# Nanobody substitutions against an IrrE N-terminal-like domain

The target is an IrrE N-terminal-like domain-containing protein from Paenibacillus.

Target sequence: MDDLIGKLTRRFKTNCPFRISEYLNIDVWFCDLGSNTRGLYYRKLRRRYIAIHEGLDEPWQRFVCAHELGHDRLHPGISRFFLDEHSFFTAGKLERQANKFALRLLTSGEYIQQGESVEEFLRRNNIPPELSEFYY

Starting nanobody, numbered sequentially along the chain: QVQLVESGGGLVQAGGSLRLSCAASGFTFSKYAMAWFRRAPGKEREFVAYIGSFIGRTEYTDSVKGRFTISRDHAKNTVSLQMNSLRPEDTAVYYCAKLSGPSDELNIYWGQGTRVTVSA

Computed backbone of the complex, before any changes:
């Protein structure tokens, strides 16, 4: 995971998931996904898409983009072909891996300082601190 | 409340140039890819040019490559289309578009269009 992230950030000179997605020709969309869906990753007609709920604040939209990018990099072929672009599925190993990918991408090149909590570390990196459980 | 207002159309001789402009309001301009489409008389709208929001990646339909240049200005919330070496077949109403998703899943928001007429 960290080797994959290092390759991406060196190649594109950024850890911004929006910019990385555009470099990879993944179309990122902001739209109303309803009250229960934060993001969606899917493939259709040989193109790749990330949909992000437009009602999320900026730290959440950034995290969701990084999370869905994680599915593109880690889970090719399994979760990307929902016939009707189904709502985001919760649960299991694959979602935990995407959460960890997102946190490691967004904190790439940063380290927890002495005396700093994980929540404080995430906050200064503009990551919702409630995601701290996926740091460990 | 998305508003897209095109300007800069007109009558021009073949080989000439025009610059179209699109003023955008009612949404966070910097988050959305933008495009130009055109509709020639008796035809459906067709894609002309695309520009991404994050790195500014551009794409063009083949018939305009090398002649047209799409650009955007995030500070002014504008999208422009520089059209050089114009041909009579470029005659159309040109539409600015905000891209909110794939066309078969989400709506594309359109302006009213600006007419471009290229005389032989």
């Amino acid at each position: 995971m960290d080797d994959l992230i290092g390759k991406l950030t060196r190649r594109f000179k950024t850890n911004c998931p929006f910019r990385i997605s555009e470099y990879l020709n993944i179309d990122v969309w902001f739209c109303d996904l309803g009250s229960n869906t934060r993001g969606l990753y899917y493939r259709k007609l040989r193109r790749r898409y990330i949909a992000i709920h437009e009602g999320l604040d900026e730290p959440w939209q950034r995290f969701v983009c990084a999370h869905e990018l994680g599915h593109d990099r880690l889970h090719p072929g399994i979760s990307r072909f929902f016939l009707d672009e189904h709502s985001f599925f919760t649960a299991g190993k694959l979602e935990r891996q995407a959460n960890k990918f997102a946190l490691r991408l967004l904190t790439s090149g940063e380290y927890i300082q002495q005396g700093e909590s994980v929540e404080e570390f995430l906050r200064r990196n503009n990551i919702p601190p409630e995601l701290s459980e996926f740091y460990y | 409340q998305v508003q897209l207002v095109e300007s800069g159309g007109g009558l021009v001789q073949a080989g000439g140039s025009l610059r179209l402009s699109c003023a955008a309001s009612g949404f966070t301009f910097s988050k959305y890819a933008m495009a130009w489409f055109r509709r020639a008389p008796g035809k459906e709208r067709e894609f002309v040019a695309y520009i991404g929001s994050f790195i500014g990646r551009t794409e063009y339909t083949d018939s305009v490559k090398g002649r047209f240049t799409i650009s955007r200005d995030h500070a002014k919330n504008t999208v422009s289309l520089q059209m050089n070496s114009l041909r009579p077949e470029d005659t159309a109403v040109y539409y600015c578009a905000k891209l909110s998703g794939p066309s078969d899943e989400l709506n594309i928001y359109w302006g009213q269009g600006t007419r471009v007429t290229v005389s032989a």

All structures and changes in binding described here come from computation, and none has been measured.

## The loops facing target W29 and E22

Step 1 makes the substitution G101F in CDR3 of the nanobody, and the change is predicted to be very harmful. The original glycine only grazes W29, which lies on a strand of the target. With phenylalanine in its place, the nanobody cannot be positioned reliably, so there are no new contacts to examine. An aromatic ring beside a tryptophan can look attractive, but the loop may need the small size or backbone freedom of glycine. The starting design remains the current lead.

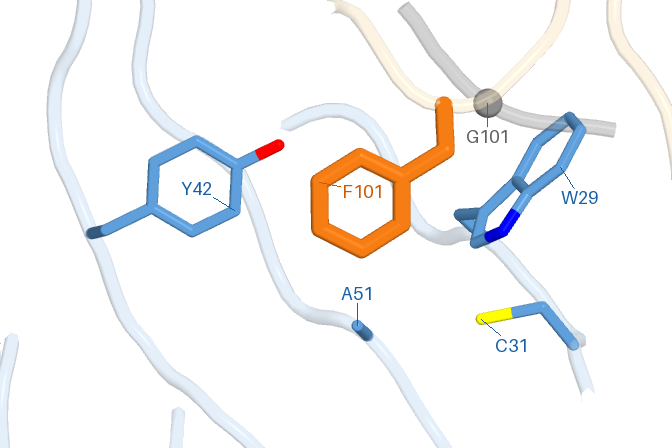
G101F is shown near target W29, C31 and Y42, with the old side chain in gray, the new one in orange and target residues in blue. Each close-up shows one of several predicted models, with close polar atoms joined by dashes; some don't hold up in repeat predictions, and the text doesn't count them.

Step 2 combines G52I in CDR2 with L99W in CDR3. By the score, this variant is far inferior to the current lead. Binder G52 makes only a glancing contact with target E22, while binder L99 rests against target W29. Both substitutions add hydrophobic bulk, and the variant has no dependable modelled arrangement. Crowding at either site could be responsible, and the pair is dropped without its effects being separated.

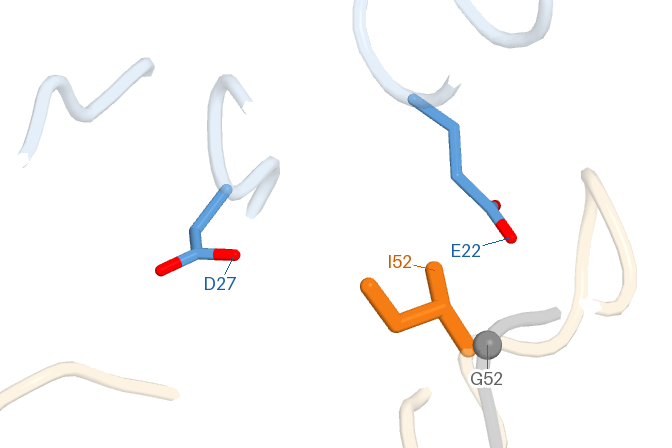
G52I is shown beside target E22 and D27, with the variant superimposed on the earlier design's pose.

Step 3 tries R57K in CDR2, which is predicted to be harmless, with no real gain either. The arginine lies against target E22, bonds to it through the binder backbone and forms a hydrogen bond with target N25. Lysine keeps all of these and no longer places a positive charge close to target R47. Easing that repulsion evidently counts for little here, and the current lead keeps R57.

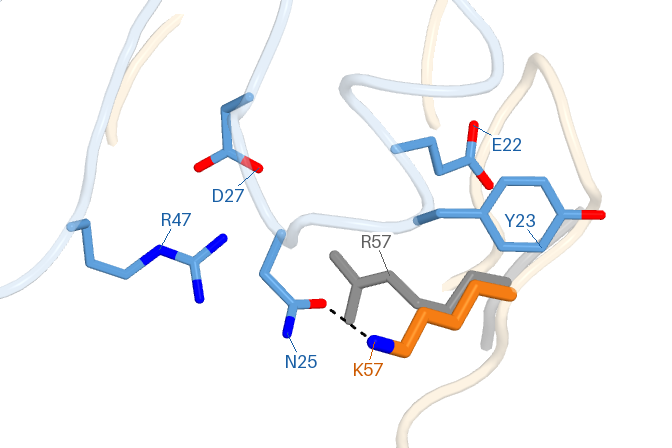
R57K is shown among target E22, N25, D27 and R47.

In step 4, S100T in CDR3 leaves the design about level with the current lead by the score. Serine only brushes target W29, F30 and C31, and threonine does the same. The extra methyl group appears to find neither a useful surface nor an obstacle. The substitution is not carried forward.

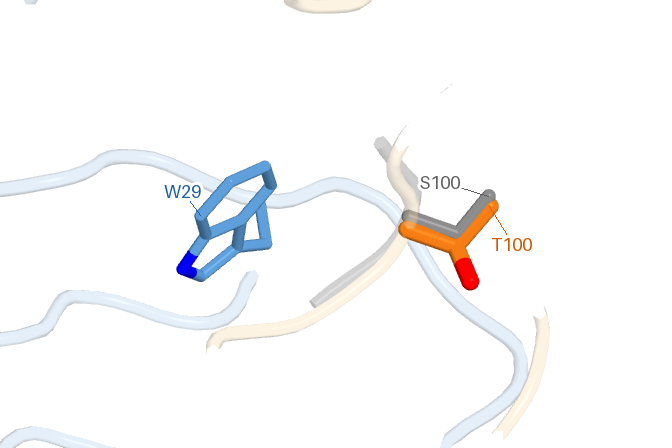
S100T is shown next to target W29.

Step 5 introduces G56R in CDR2 and is predicted to be harmful. The glycine backbone forms a hydrogen bond with target E22, whereas the arginine variant yields no trustworthy model of the complex. Arginine could in principle pair with that glutamate. The existing contact depends on the path of the main chain, however, and replacing glycine may disturb the turn that presents it. G56 stays.

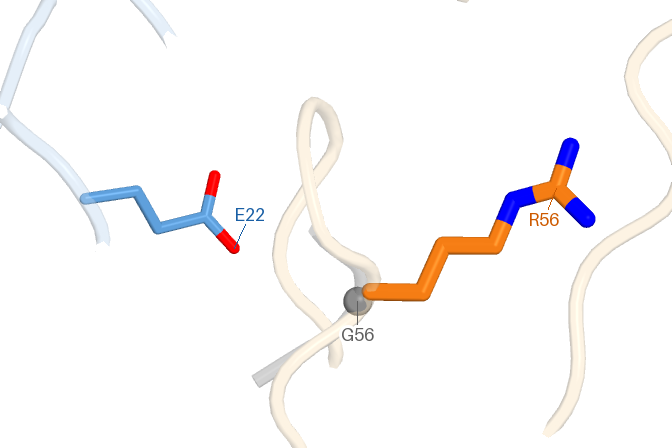
G56R is shown beside target E22.

Step 6 changes neighbouring CDR3 residues with G101Y and P102V, and the result is far inferior by the score. In the current lead, binder G101 skims target W29, and binder P102 nestles against the aromatic rings of target W29, Y42 and Y49. The variant's placement is too uncertain to read. As in step 1, a large ring replaces the glycine, which may be enough to explain the loss, although removing the rigid proline could add to it. Neither substitution is kept.

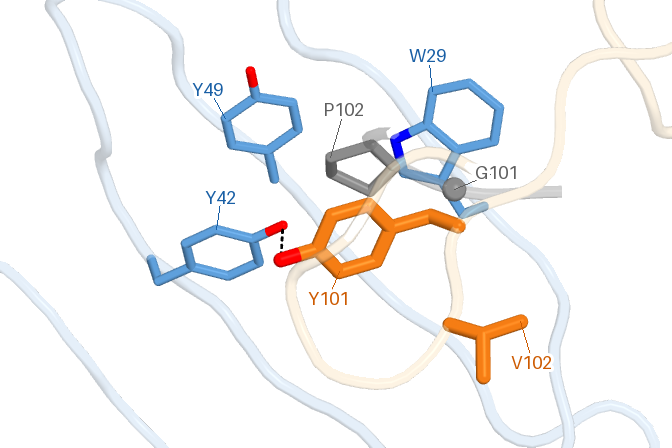
G101Y and P102V are shown with target W29, Y42 and Y49.

## Contacts with target R19, Y23 and F30

Step 7, I55W in CDR2, is predicted to be very harmful. The isoleucine sits against R19, E22 and Y23 on a target helix, and its backbone forms a hydrogen bond with E22. No convincing complex emerges with tryptophan. Both side chains are hydrophobic, so the likelier problem is shape: a broad, rigid indole may not fit where a compact branched chain does. The current lead is unchanged.

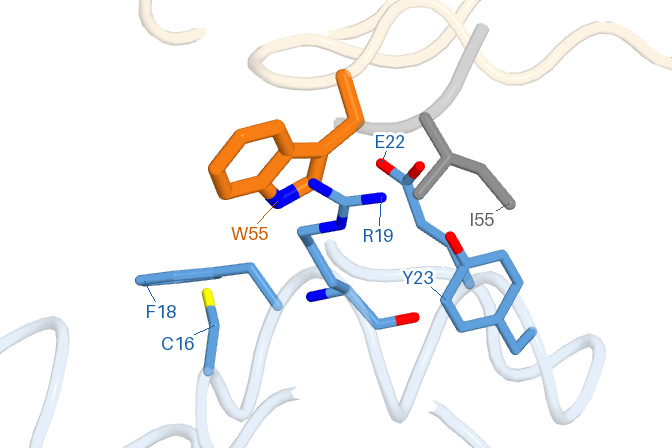
I55W is shown against target F18, R19, E22 and Y23.

Step 8 pairs K31T in CDR1 with I55V in CDR2, giving a design that is inferior by the score. Binder K31 lies along target F30 and forms a hydrogen bond with target Q61, while binder I55 makes the helix contacts just described. The variant cannot be placed with confidence. Threonine may be too short to reach Q61, and valine may cover less of the helix, but the loss cannot be assigned to either alone. Both are set aside.

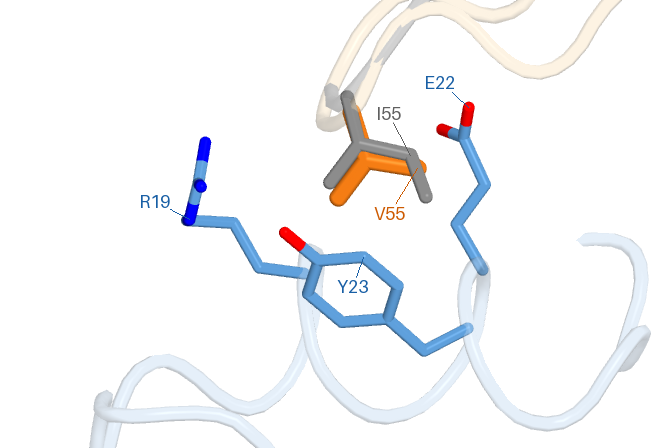
I55V is shown with target R19, E22 and Y23.

## CDR2 around target E22

Step 9 makes the single substitution G52T in CDR2, and it is predicted to be very helpful. Where glycine scarcely reaches target E22, threonine fits against it and supplies a hydrogen bond. The surrounding contacts change too. Binder Y50 gains a hydrogen bond to target D27, binder S53 gains one to E22, and binder R57 bonds to the backbone of E22. In exchange, the backbones of binder G56 and R57 give up their bonds to E22, and R57 no longer rests on it.

A reasonable inference is that a small hydroxyl side chain suits this site because it can donate a hydrogen bond to the carboxylate without crowding it. The G52T variant becomes the current lead.

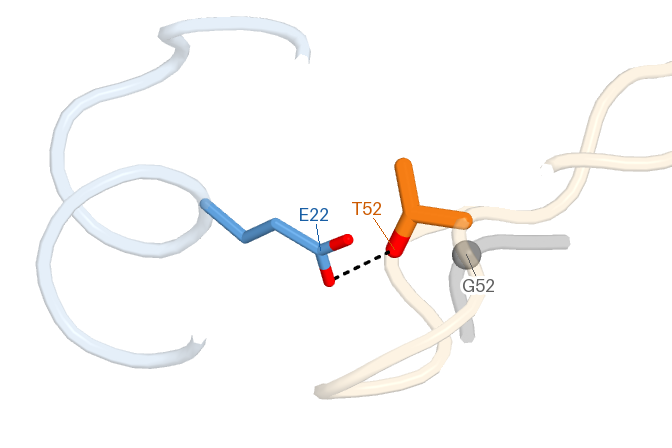
G52T is shown beside target E22.

Step 10 places S53K in CDR2 of this design, and the variant is inferior by the score. Serine bonds to target E22 through both its backbone and its side chain. Lysine keeps the backbone bond, forms a salt bridge with target D27 and bonds to the backbone of target V28. The nanobody also shifts: its P102 gains contact with target Y49, but its Y32 leaves target F30, its Y50 loses the bond to D27, and its R57 stops resting on target N25. The new salt bridge apparently does not repay the contacts lost, so S53 is retained.

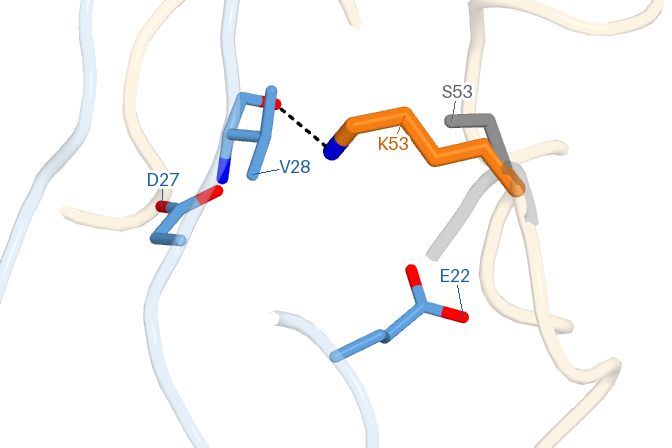
S53K is shown with target E22, D27 and V28.

In step 11, F54R in CDR2 is predicted to be harmful. Phenylalanine spans F18, R19 and E22 on the target helix and V28 and F30 on the adjacent strand, with backbone hydrogen bonds to R19 and E22. Arginine keeps only the contacts with F18 and E22, including the backbone bond to E22, and binder S53 loses its own backbone bond to that glutamate. A flexible, charged chain seems a poor replacement for a ring in this largely hydrophobic patch. The current lead keeps F54.

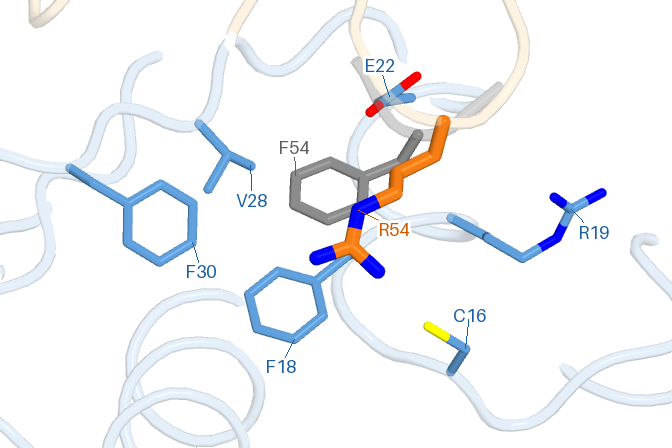
F54R is shown among target F18, R19, E22, V28 and F30.

Step 12 tests I55G in CDR2, which proves far inferior to the current lead by the score. Glycine removes the side chain that covers target R19, E22 and Y23, and no reliable binding arrangement is found. Lost packing and a looser loop are both plausible causes. Together with the tryptophan variant, and less directly the valine variant, this suggests that position 55 needs a hydrophobic side chain close to isoleucine in size. I55 stays.

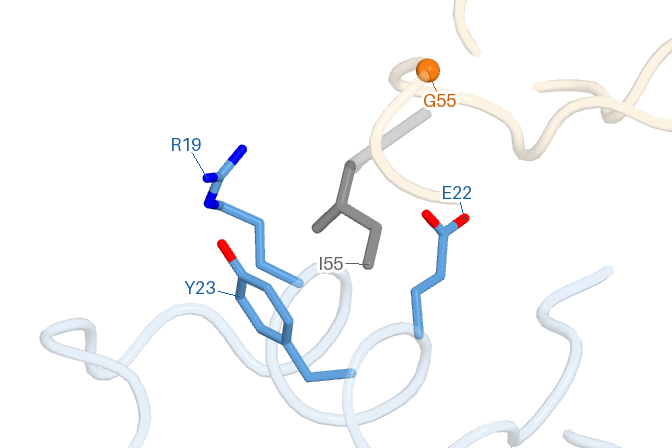
I55G is shown near target R19, E22 and Y23, with the variant overlaid on the earlier design's pose.

## CDR2 and its neighbouring loops

Step 13 joins K31D in CDR1 to T52S in CDR2, and together they are predicted to be very harmful. Aspartate still touches target F30 but lacks the lysine's hydrogen bond to target Q61. Serine keeps a hydrogen bond to target E22 without the threonine's close packing. The bond from binder Y50 to target D27 and the side-chain bond from binder S53 to E22 also disappear. Each substitution gives something up, so this comparison alone cannot divide the blame. The variant is discarded.

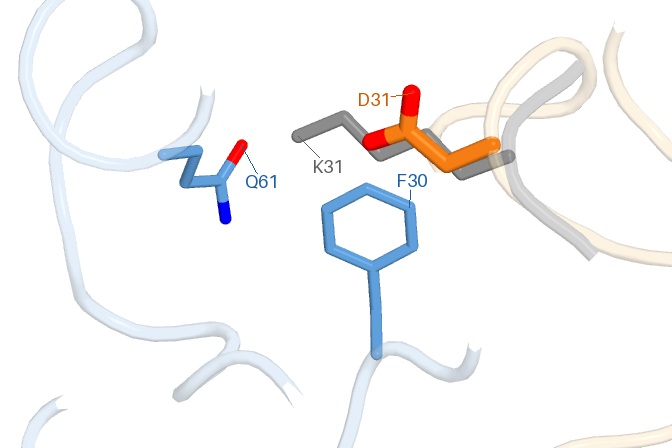
K31D is shown with target F30 and Q61.

Step 14 combines T52S in CDR2 with L106A in CDR3, and this design is superior to the current lead by the score. Serine again keeps the hydrogen bond to target E22 and gives up the packing. Neither leucine nor alanine at binder position 106 touches the target consistently. The bond from binder Y50 to target D27 and the side-chain bond from binder S53 to E22 are lost again, as is the packing of binder R57 against target N25. These contacts do not explain the improvement, and neither substitution can take sole credit. Both pass into the new current lead.

Steps 13 and 14 share T52S yet move in opposite directions. That casts suspicion on K31D, which shortens the side chain and reverses its charge, although it is never tested alone.

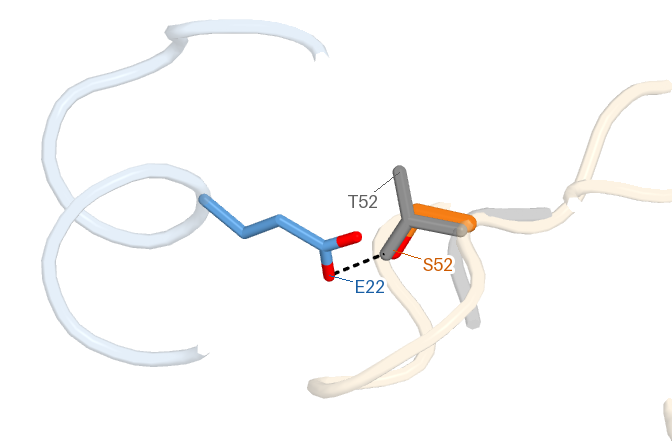
T52S is shown beside target E22.

Step 15 makes S53A in CDR2, a substitution predicted to be harmless but no improvement. In the current lead, S53 bonds to target E22 only through its backbone, and alanine does so equally well. Binder Y32 loses a hydrogen bond to target E54 at no evident cost. The hydroxyl at position 53 seems dispensable in this setting, but with nothing gained, the serine remains.

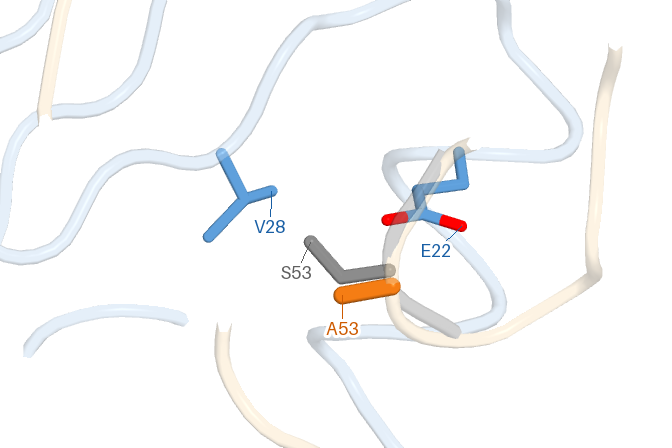
S53A is shown with target E22 and V28.

## The interface as a whole

The best design overall comes from step 14 and differs from the starting nanobody by G52S and L106A. It is far superior to the start by the score, and its interface is predicted with moderate confidence.

Final nanobody sequence: QVQLVESGGGLVQAGGSLRLSCAASGFTFSKYAMAWFRRAPGKEREFVAYISSFIGRTEYTDSVKGRFTISRDHAKNTVSLQMNSLRPEDTAVYYCAKLSGPSDEANIYWGQGTRVTVSA

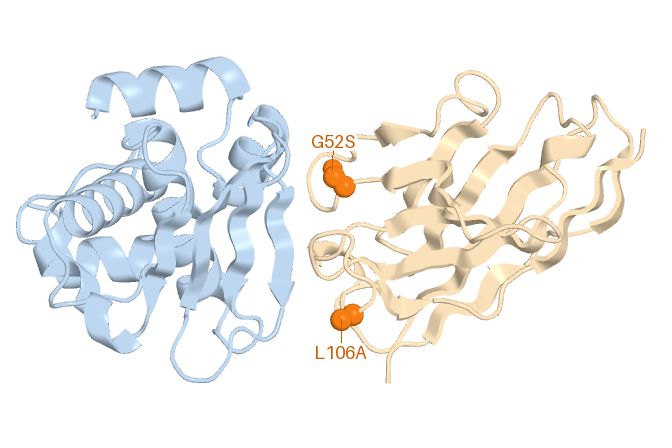
The final complex is shown with the target in pale blue, the binder in pale orange and the side chains that differ from the start as orange spheres.

The predictions favor a binder whose CDR2 surrounds target E22 with hydrogen bonds and covers the nonpolar surface beside it. That means a small hydroxyl side chain, serine or threonine, at binder position 52, phenylalanine at 54 to span the helix and strand, and isoleucine at 55 against target R19 and Y23. Position 53 does well with serine or alanine, and glycine is preferred to arginine at 56. In the final model, salt bridges from binder R57 to target D27 and from binder E59 to target R47 border this core.

In the other loops, the favored designs keep binder K31 and Y32 against target F30, with the lysine reaching target Q61. They also keep binder L99 and P102 against target W29, with glycine at binder position 101. The support for K31, L99 and P102 is less direct, because each is changed only alongside another residue.

The predictions weigh against large rings at binder positions 55 and 101, removal of the side chain at 55, and long, positively charged residues at 53, 54 and 56, even though acidic target residues lie close by.